# Nanobody mutations at a charged site on an archaeal DUF488 protein

A protein surface crowded with charged side chains is chemically awkward to bind, because every polar group covered by a binder loses water and needs a partner in its place. The site studied here, on an archaeal DUF488 domain-containing protein, posed that problem: acidic and basic residues lay among a few hydrophobic ones, across helices, strands and loops. All structures and effects on binding were computed with a model, and none was measured.

Target sequence (possibly one domain of the protein): MKKRIFLSFMTLFTRCILSSRDLRDGLRISVMSRHTLEDGITPDPRIHHTLYDEWNRVLSAPAKFVGAYYRKEIDWKLFEKSYLEYLKEPVIAYHVENIARIAFSLPITLLCIEEKADRCHRRLLAEECQWHMPGLEVIHR

Starting nanobody: EVQLVESGGGLVQAGESLRLSCAASGSLFGIESMGWYRQPPGKQREGVAAIYISGRLRYAESVKGRFAISKANAKNTVYLQMNSLRPEDTAVYYCKVNTDDRAYWGQGTQVTVSS

Predicted complex (target, then binder):
Amino acid sequence: MKKRIFLSFMTLFTRCILSSRDLRDGLRISVMSRHTLEDGITPDPRIHHTLYDEWNRVLSAPAKFVGAYYRKEIDWKLFEKSYLEYLKEPVIAYHVENIARIAFSLPITLLCIEEKADRCHRRLLAEECQWHMPGLEVIHR
Amino acid sequence: EVQLVESGGGLVQAGESLRLSCAASGSLFGIESMGWYRQPPGKQREGVAAIYISGRLRYAESVKGRFAISKANAKNTVYLQMNSLRPEDTAVYYCKVNTDDRAYWGQGTQVTVSS
């Protein structure tokens, strides 16, 4: 009876992938396109597989736009628009909905390399999850 | 405790307009997003419009070009201007505000669009 307090408050977190695992994280899911340095080629030695439970490439930003953004060929606004259009493709939207639905059962933390979510696709993905599942709370840590 | 209060719902004819308002009964801090959801008769609750802390707007495809979300920053108030209303827009409309540590929902306001 007293355990019903948060059914409508299930939480989706976003964090930097390099953050130490926290009991609140639940399932840690990498949504990075690649686990490399900014050159897109050199493996990032800081990203050990124990930092995440799953690597979800379907929900990652397409590599073309990630590369263009890091090479400064496109700005954040164009990156944001491109990624949001990608998330609305029917097959991709199905995966967004699935992650959002699972977050009602257990906490999920979406991970990418940026320390803060302000200009990171993980914020956009979390916002889309919440759009599909209005009962989710999103917390950027 | 803060509560969200919706107003502006009612019965209108197809093609008419309504403006919904949602105001907080107290101070809200750490606002991440404000938005509107609706529950049509016999269907699941669905997103209508949202405005995020970044300023980005999100609309359901079925309402683009007809509905406009806006906010009054000084009063923590969010509006939904609904133009060219259709019978399929009939629903209970809910305001939602997300902060950095919780979500708030309004009690809902009925919008009924007759043909």

Numbering runs sequentially along each chain and follows no antibody scheme. All mutations were in the nanobody, and each mutant was made from and compared with the reference, the best design so far.

## 1. Mutant E32Y/I53L/R58K/D100S

In the starting nanobody, Glu32 (CDR1) formed a salt bridge with target Arg123, which Ile53 (CDR2) only grazed. Arg58 (CDR2) paired with target Glu128 and lay against Trp131, but also approached the like charge of Lys88. Asp100 (CDR3) brushed target Ile139.

The modelled interface improved greatly, and this mutant became the reference. Tyr32 hydrogen-bonded to target Asp118 and packed against Asp118, Arg123 and His140, while Leu53 covered the first two. Lys58 kept its predecessor's partners without the close approach to Lys88, and Ser100 made a backbone-to-backbone hydrogen bond with target His140. Binder Ser54 and Arg56 gained polar contacts with target Glu80, although Ala50 and Trp105 lost packing. Broader packing and less repulsion may both have helped, but no mutation could be credited alone.

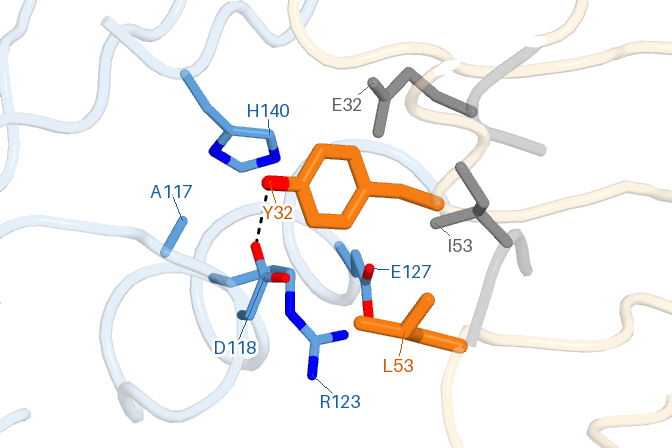
E32Y and I53L near target Asp118, Arg123 and His140, with old side chains gray, new ones orange and target residues blue. Here and below, any dashes link polar atoms that lie close in one sampled model; the text counts only contacts that most of the models share.

## 2. Mutant K58Y

Lys58 bridged to target Glu128 and rested on Trp131. Tyrosine here was predicted to impair binding severely, and no reliable complex emerged. Losing the salt bridge, or crowding the site with a rigid ring, could have been responsible.

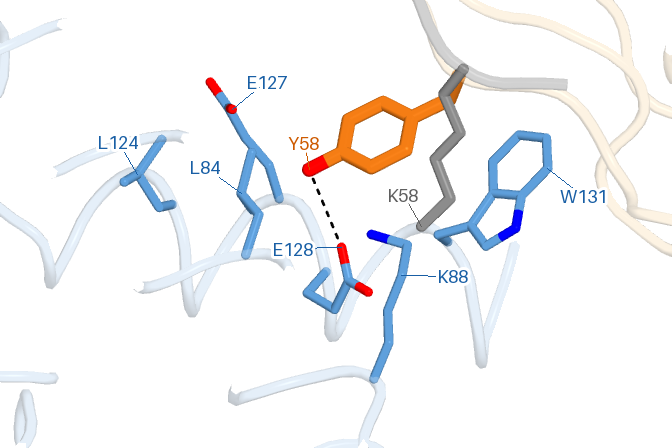
K58Y with target Glu128, Trp131 and neighbouring residues.

## 3. Mutant Y52K/K58M/K96V/R102W

In CDR2, Tyr52 packed against target Glu127, and Lys58 engaged Glu128 and Trp131. In CDR3, Lys96 hydrogen-bonded to the backbone of target Pro134, while Arg102 skimmed Glu137 and Val138. The mutant was far inferior by the score and could not be placed with confidence. Several interactions had been disturbed together, so the cause remained unresolved.

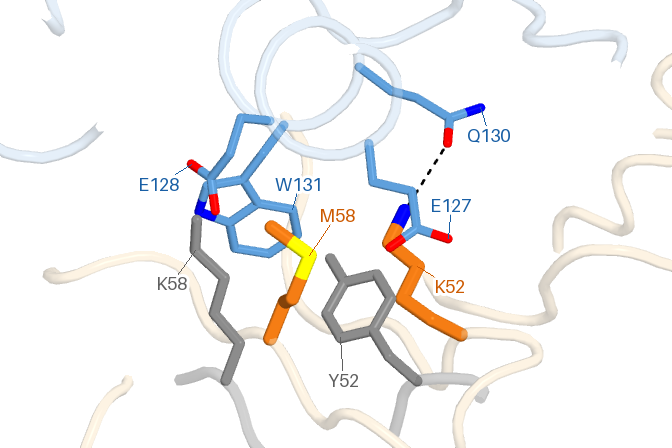
K58M and Y52K beside target Glu127, Glu128, Gln130 and Trp131.

## 4. Mutant N98I

Asn98, in CDR3, hydrogen-bonded to target Gln130. With isoleucine, the modelled interface deteriorated sharply. Ile98 made only glancing contact with target Val138, and the backbone bond from binder Ser100 to His140 disappeared. Framework Tyr37 picked up a hydrogen bond to Gln130, apparently too little compensation. A branched side chain unable to hydrogen-bond probably suited these polar surroundings poorly.

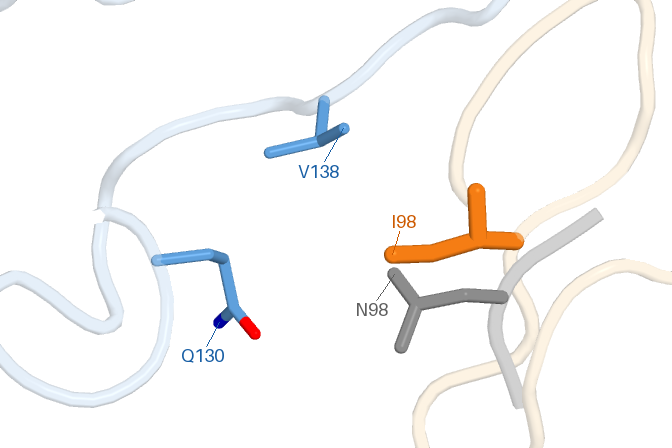
N98I with target Gln130 and Val138.

## 5. Mutant Y32F/R102D

Tyr32 hydrogen-bonded to target Asp118 and packed on it, Arg123 and His140; Arg102 hardly reached Glu137 and Val138. The pair was predicted to be very harmful, leaving the binding mode uncertain. Phenylalanine lacks the hydroxyl, and aspartate might have brought negative charge near Glu137. Either could have mattered.

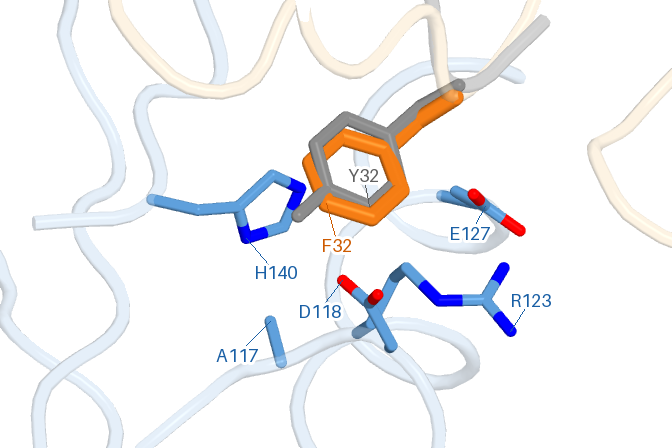
Y32F among target Asp118, Arg123 and His140.

## 6. Mutant Y52D

The ring of Tyr52 lay against target Glu127. The aspartate mutant was predicted to bind much worse. The nanobody shifted, and Asp52 sat close to target Glu80. Binder Tyr32 lost its packing on His140 and Leu53 its packing on Asp118 and Arg123, although Lys96 gained contacts with Gln130 and Asp101 a backbone bond with His140. Exchanging a broad ring for a carboxylate among glutamates plausibly cost packing and added repulsion.

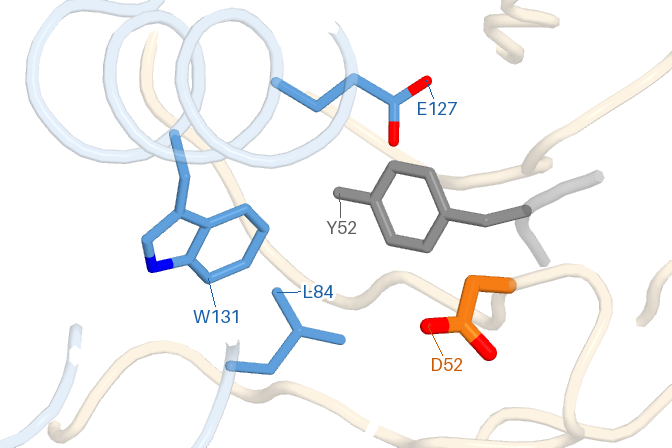
Y52D with target Leu84, Glu127 and Trp131.

## 7. Mutant Y32R/D101M

Tyr32 spanned target Asp118, Arg123 and His140, whereas Asp101 in CDR3 scarcely met Glu137 and Ile139. These mutations were predicted to impair binding heavily. Arg32 formed a salt bridge with Asp118 but also approached Arg123, and Met101 packed on Ile139. Binder Leu53 lost its packing, and Ser54 its bond to target Glu80. A neutral ring may fit better beside two opposite charges, since any charged replacement risks repelling one, though Y32R was not tested alone.

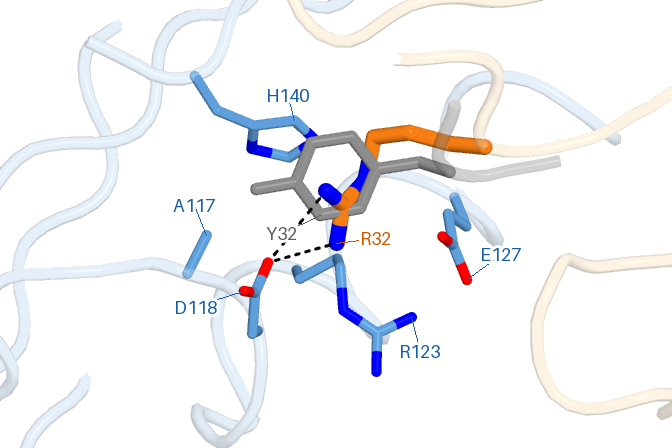
Y32R beside target Asp118, Arg123 and His140.

## 8. Mutant A103S

Ala103, in CDR3, made only marginal contact with target Glu137. Serine was predicted to be helpful and was carried into the new reference. It hydrogen-bonded to target Gln130 and Glu137, its backbone also bonded to Glu137, and framework Trp105 regained packing on target Pro134. The hydroxyl probably satisfied nearby polar groups while adding little bulk.

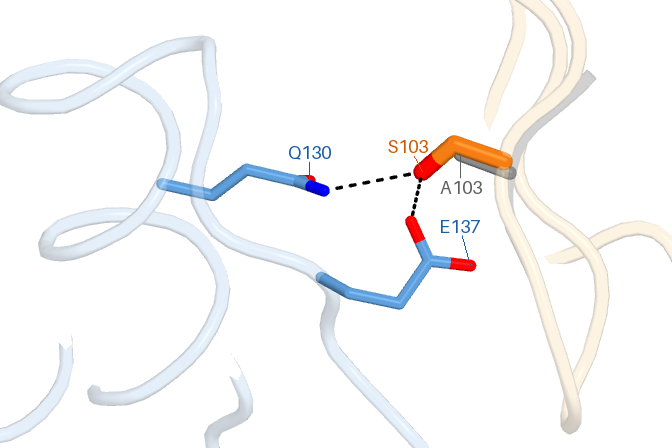
A103S with target Gln130 and Glu137.

## 9. Mutant K58L

Lys58 still contacted target Glu128 and Trp131. Leucine proved far inferior by the score, with no dependable pose. As with tyrosine, the result suggested that a side chain capable of packing on Trp131 could not make up for the missing positive charge.

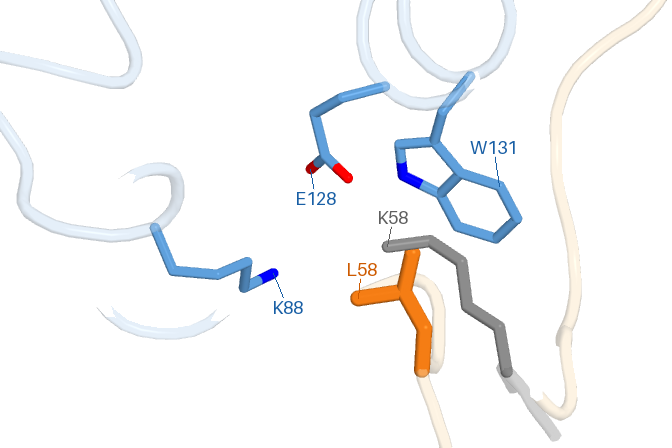
K58L near target Lys88, Glu128 and Trp131.

## 10. Mutant A50Y/R56K/K58R/S103K

In CDR2, Ala50 grazed target Trp131; Arg56 formed salt bridges with Glu80 and Glu127 and packed on Glu80 and Leu84; and Lys58 engaged Glu128 and Trp131. Ser103 bonded to target Gln130 and Glu137. The modelled interface deteriorated drastically, and no convincing arrangement was found. Charge was conserved at positions 56 and 58, so altered side-chain shape there, or the larger residues at 50 and 103, may have been the cause.

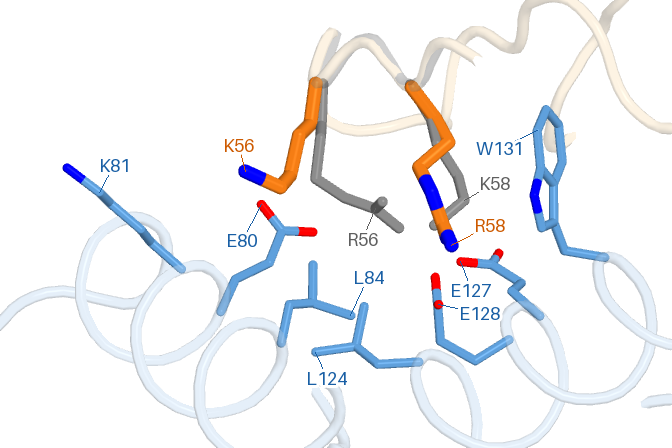
R56K and K58R laid onto the reference pose, with target Glu80, Leu84, Glu127, Glu128 and Trp131.

## 11. Mutant S100T

Ser100 bonded to target His140, backbone to backbone. Threonine was predicted to be harmless but brought no advantage, so serine stayed. Thr100 kept the bond and added packing on His140, which seemed to count for little.

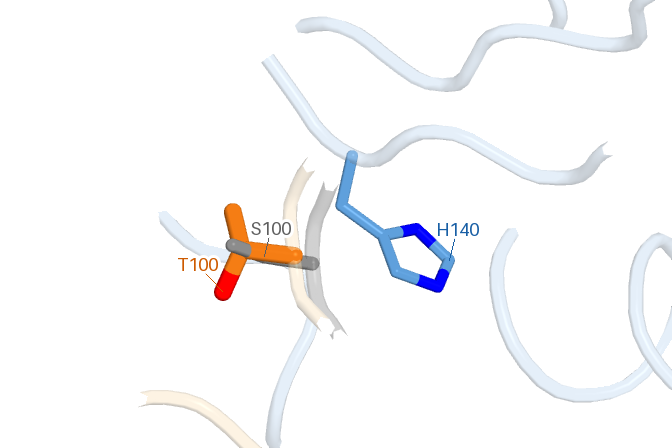
S100T beside target His140.

## 12. Mutant R102G

Arg102 touched target Glu137 and Val138 only lightly. Removing its side chain left predicted binding essentially unchanged, and the reference stood. Gly102 brushed the same residues and Ile139, while binder Trp105 lost its packing on Pro134. The arginine had apparently contributed little.

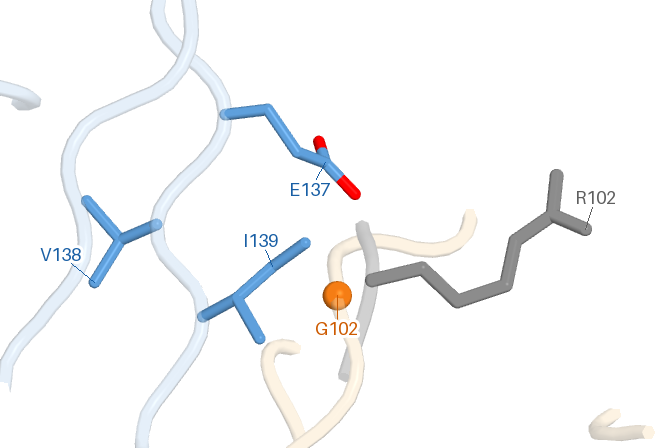
R102G with target Glu137, Val138 and Ile139.

## 13. Mutant G30N/R56Y

Gly30, in CDR1, had no persistent target contact, while Arg56 engaged target Glu80, Leu84 and Glu127. The mutant was level with the reference by the score and was not retained. Asn30 also lacked a steady partner, but the nanobody moved. Tyr56 packed on target Lys81, Leu84 and Glu85 and hydrogen-bonded to Glu85 and Lys88. Binder Ser33, Tyr37 and Arg45 gained contacts as Tyr32, Tyr52 and Leu53 lost some, so one set of interactions seemed to have been traded for a comparable one.

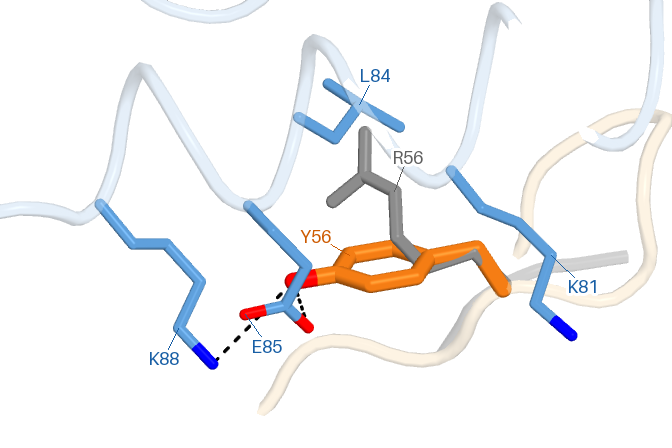
R56Y, with the old binder laid onto the new pose, near target Lys81, Leu84, Glu85 and Lys88.

## 14. Mutant S100N

Ser100 contacted target His140 through the main chain. Asparagine was predicted to bind about equally well and was not adopted. The backbone bond persisted, as it had with threonine, which probably explained the tolerance.

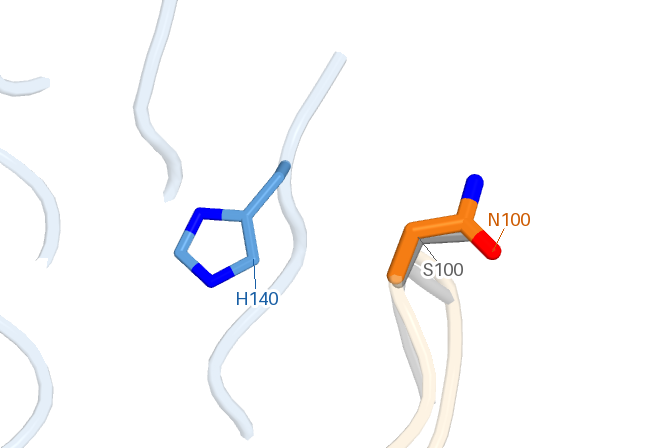
S100N beside target His140.

## 15. Mutant M34R/N98Y

Met34, in CDR1, had no lasting contact with the target, and Asn98 hydrogen-bonded to target Gln130. Together the mutations were predicted to improve binding, and both entered the reference. Tyr98 hydrogen-bonded to target Glu127 and His140 and packed on Glu127. Binder Lys96 switched from the Pro134 backbone to Gln130, while Ser103 lost its bond to Gln130 and Trp105 its packing. Tyrosine offered both surface area and the hydrogen bonding that isoleucine had lacked. Arg34 made no steady contact, but an indirect contribution could not be excluded.

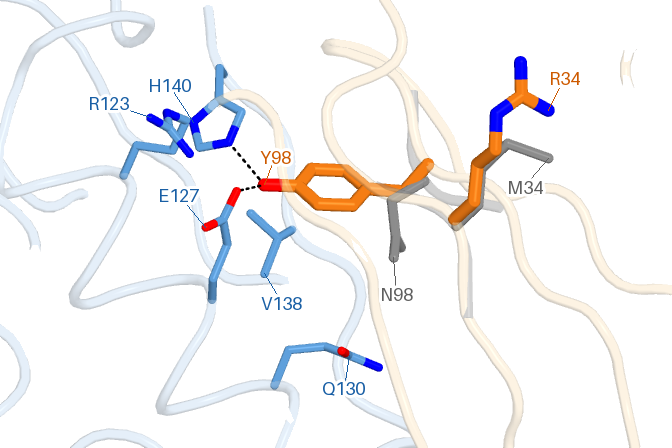
N98Y and M34R with target Glu127, Gln130 and His140.

## 16. Mutant F29S/S54E/Y98Q/S100T

Phe29, in CDR1, had no stable target contact, and Ser54 hydrogen-bonded to target Glu80. Tyr98 engaged Glu127 and His140, and Ser100 the His140 backbone. The combination was predicted to be neutral, leaving the reference in place.

Ser29 likewise found no partner. Glu54 formed a salt bridge with target Arg119 and bonded through its backbone to Lys77. Gln98 hydrogen-bonded to target Gln130 and the Val138 backbone, and Thr100 kept the His140 bond and added packing. Binder Tyr32 gained packing on Ala117 and Ser103 a bond to Gln130, but Arg56 approached the like charge of Arg123. Gains and losses may have cancelled.

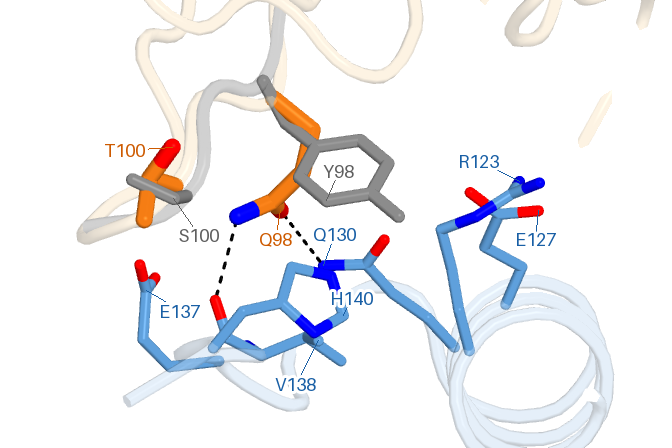
Y98Q and S100T with target Gln130, Val138 and His140.

## The best design and what the predictions favored

Mutant 15 was the best overall. It carried E32Y/M34R/I53L/R58K/N98Y/D100S/A103S, had a confidently modelled interface and was predicted to bind far better than the starting nanobody.

Final sequence: EVQLVESGGGLVQAGESLRLSCAASGSLFGIYSRGWYRQPPGKQREGVAAIYLSGRLKYAESVKGRFAISKANAKNTVYLQMNSLRPEDTAVYYCKVYTSDRSYWGQGTQVTVSS

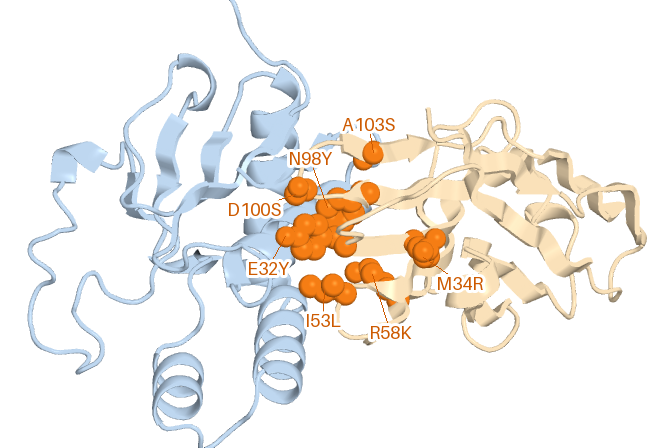
The final complex, with the target pale blue, the binder pale orange and side chains that differ from the start as orange spheres.

The predictions favored tyrosine at binder position 32, alongside Leu53, to cover target Asp118 and Arg123, and Tyr52 against Glu127. Position 58 did best with lysine, which paired with Glu128 while lying on Trp131. Arg56 served Glu80 and Glu127, although tyrosine was tolerated in a shifted pose. In CDR3, the model preferred a hydrogen-bonding side chain at 98, with tyrosine in the best design, and serine at 103 facing Glu137. Position 100 bonded to His140 through its backbone and accepted serine, threonine or asparagine, while the side chain at 102 was dispensable.

The clearest changes to avoid were uncharged replacements at 58, an acid at 52 and isoleucine at 98. Replacing Tyr32 also fared badly, though only in combination with other mutations. Overall, the predictions favored side chains that both packed against the target and supplied partners for its polar groups, with charges placed away from their like.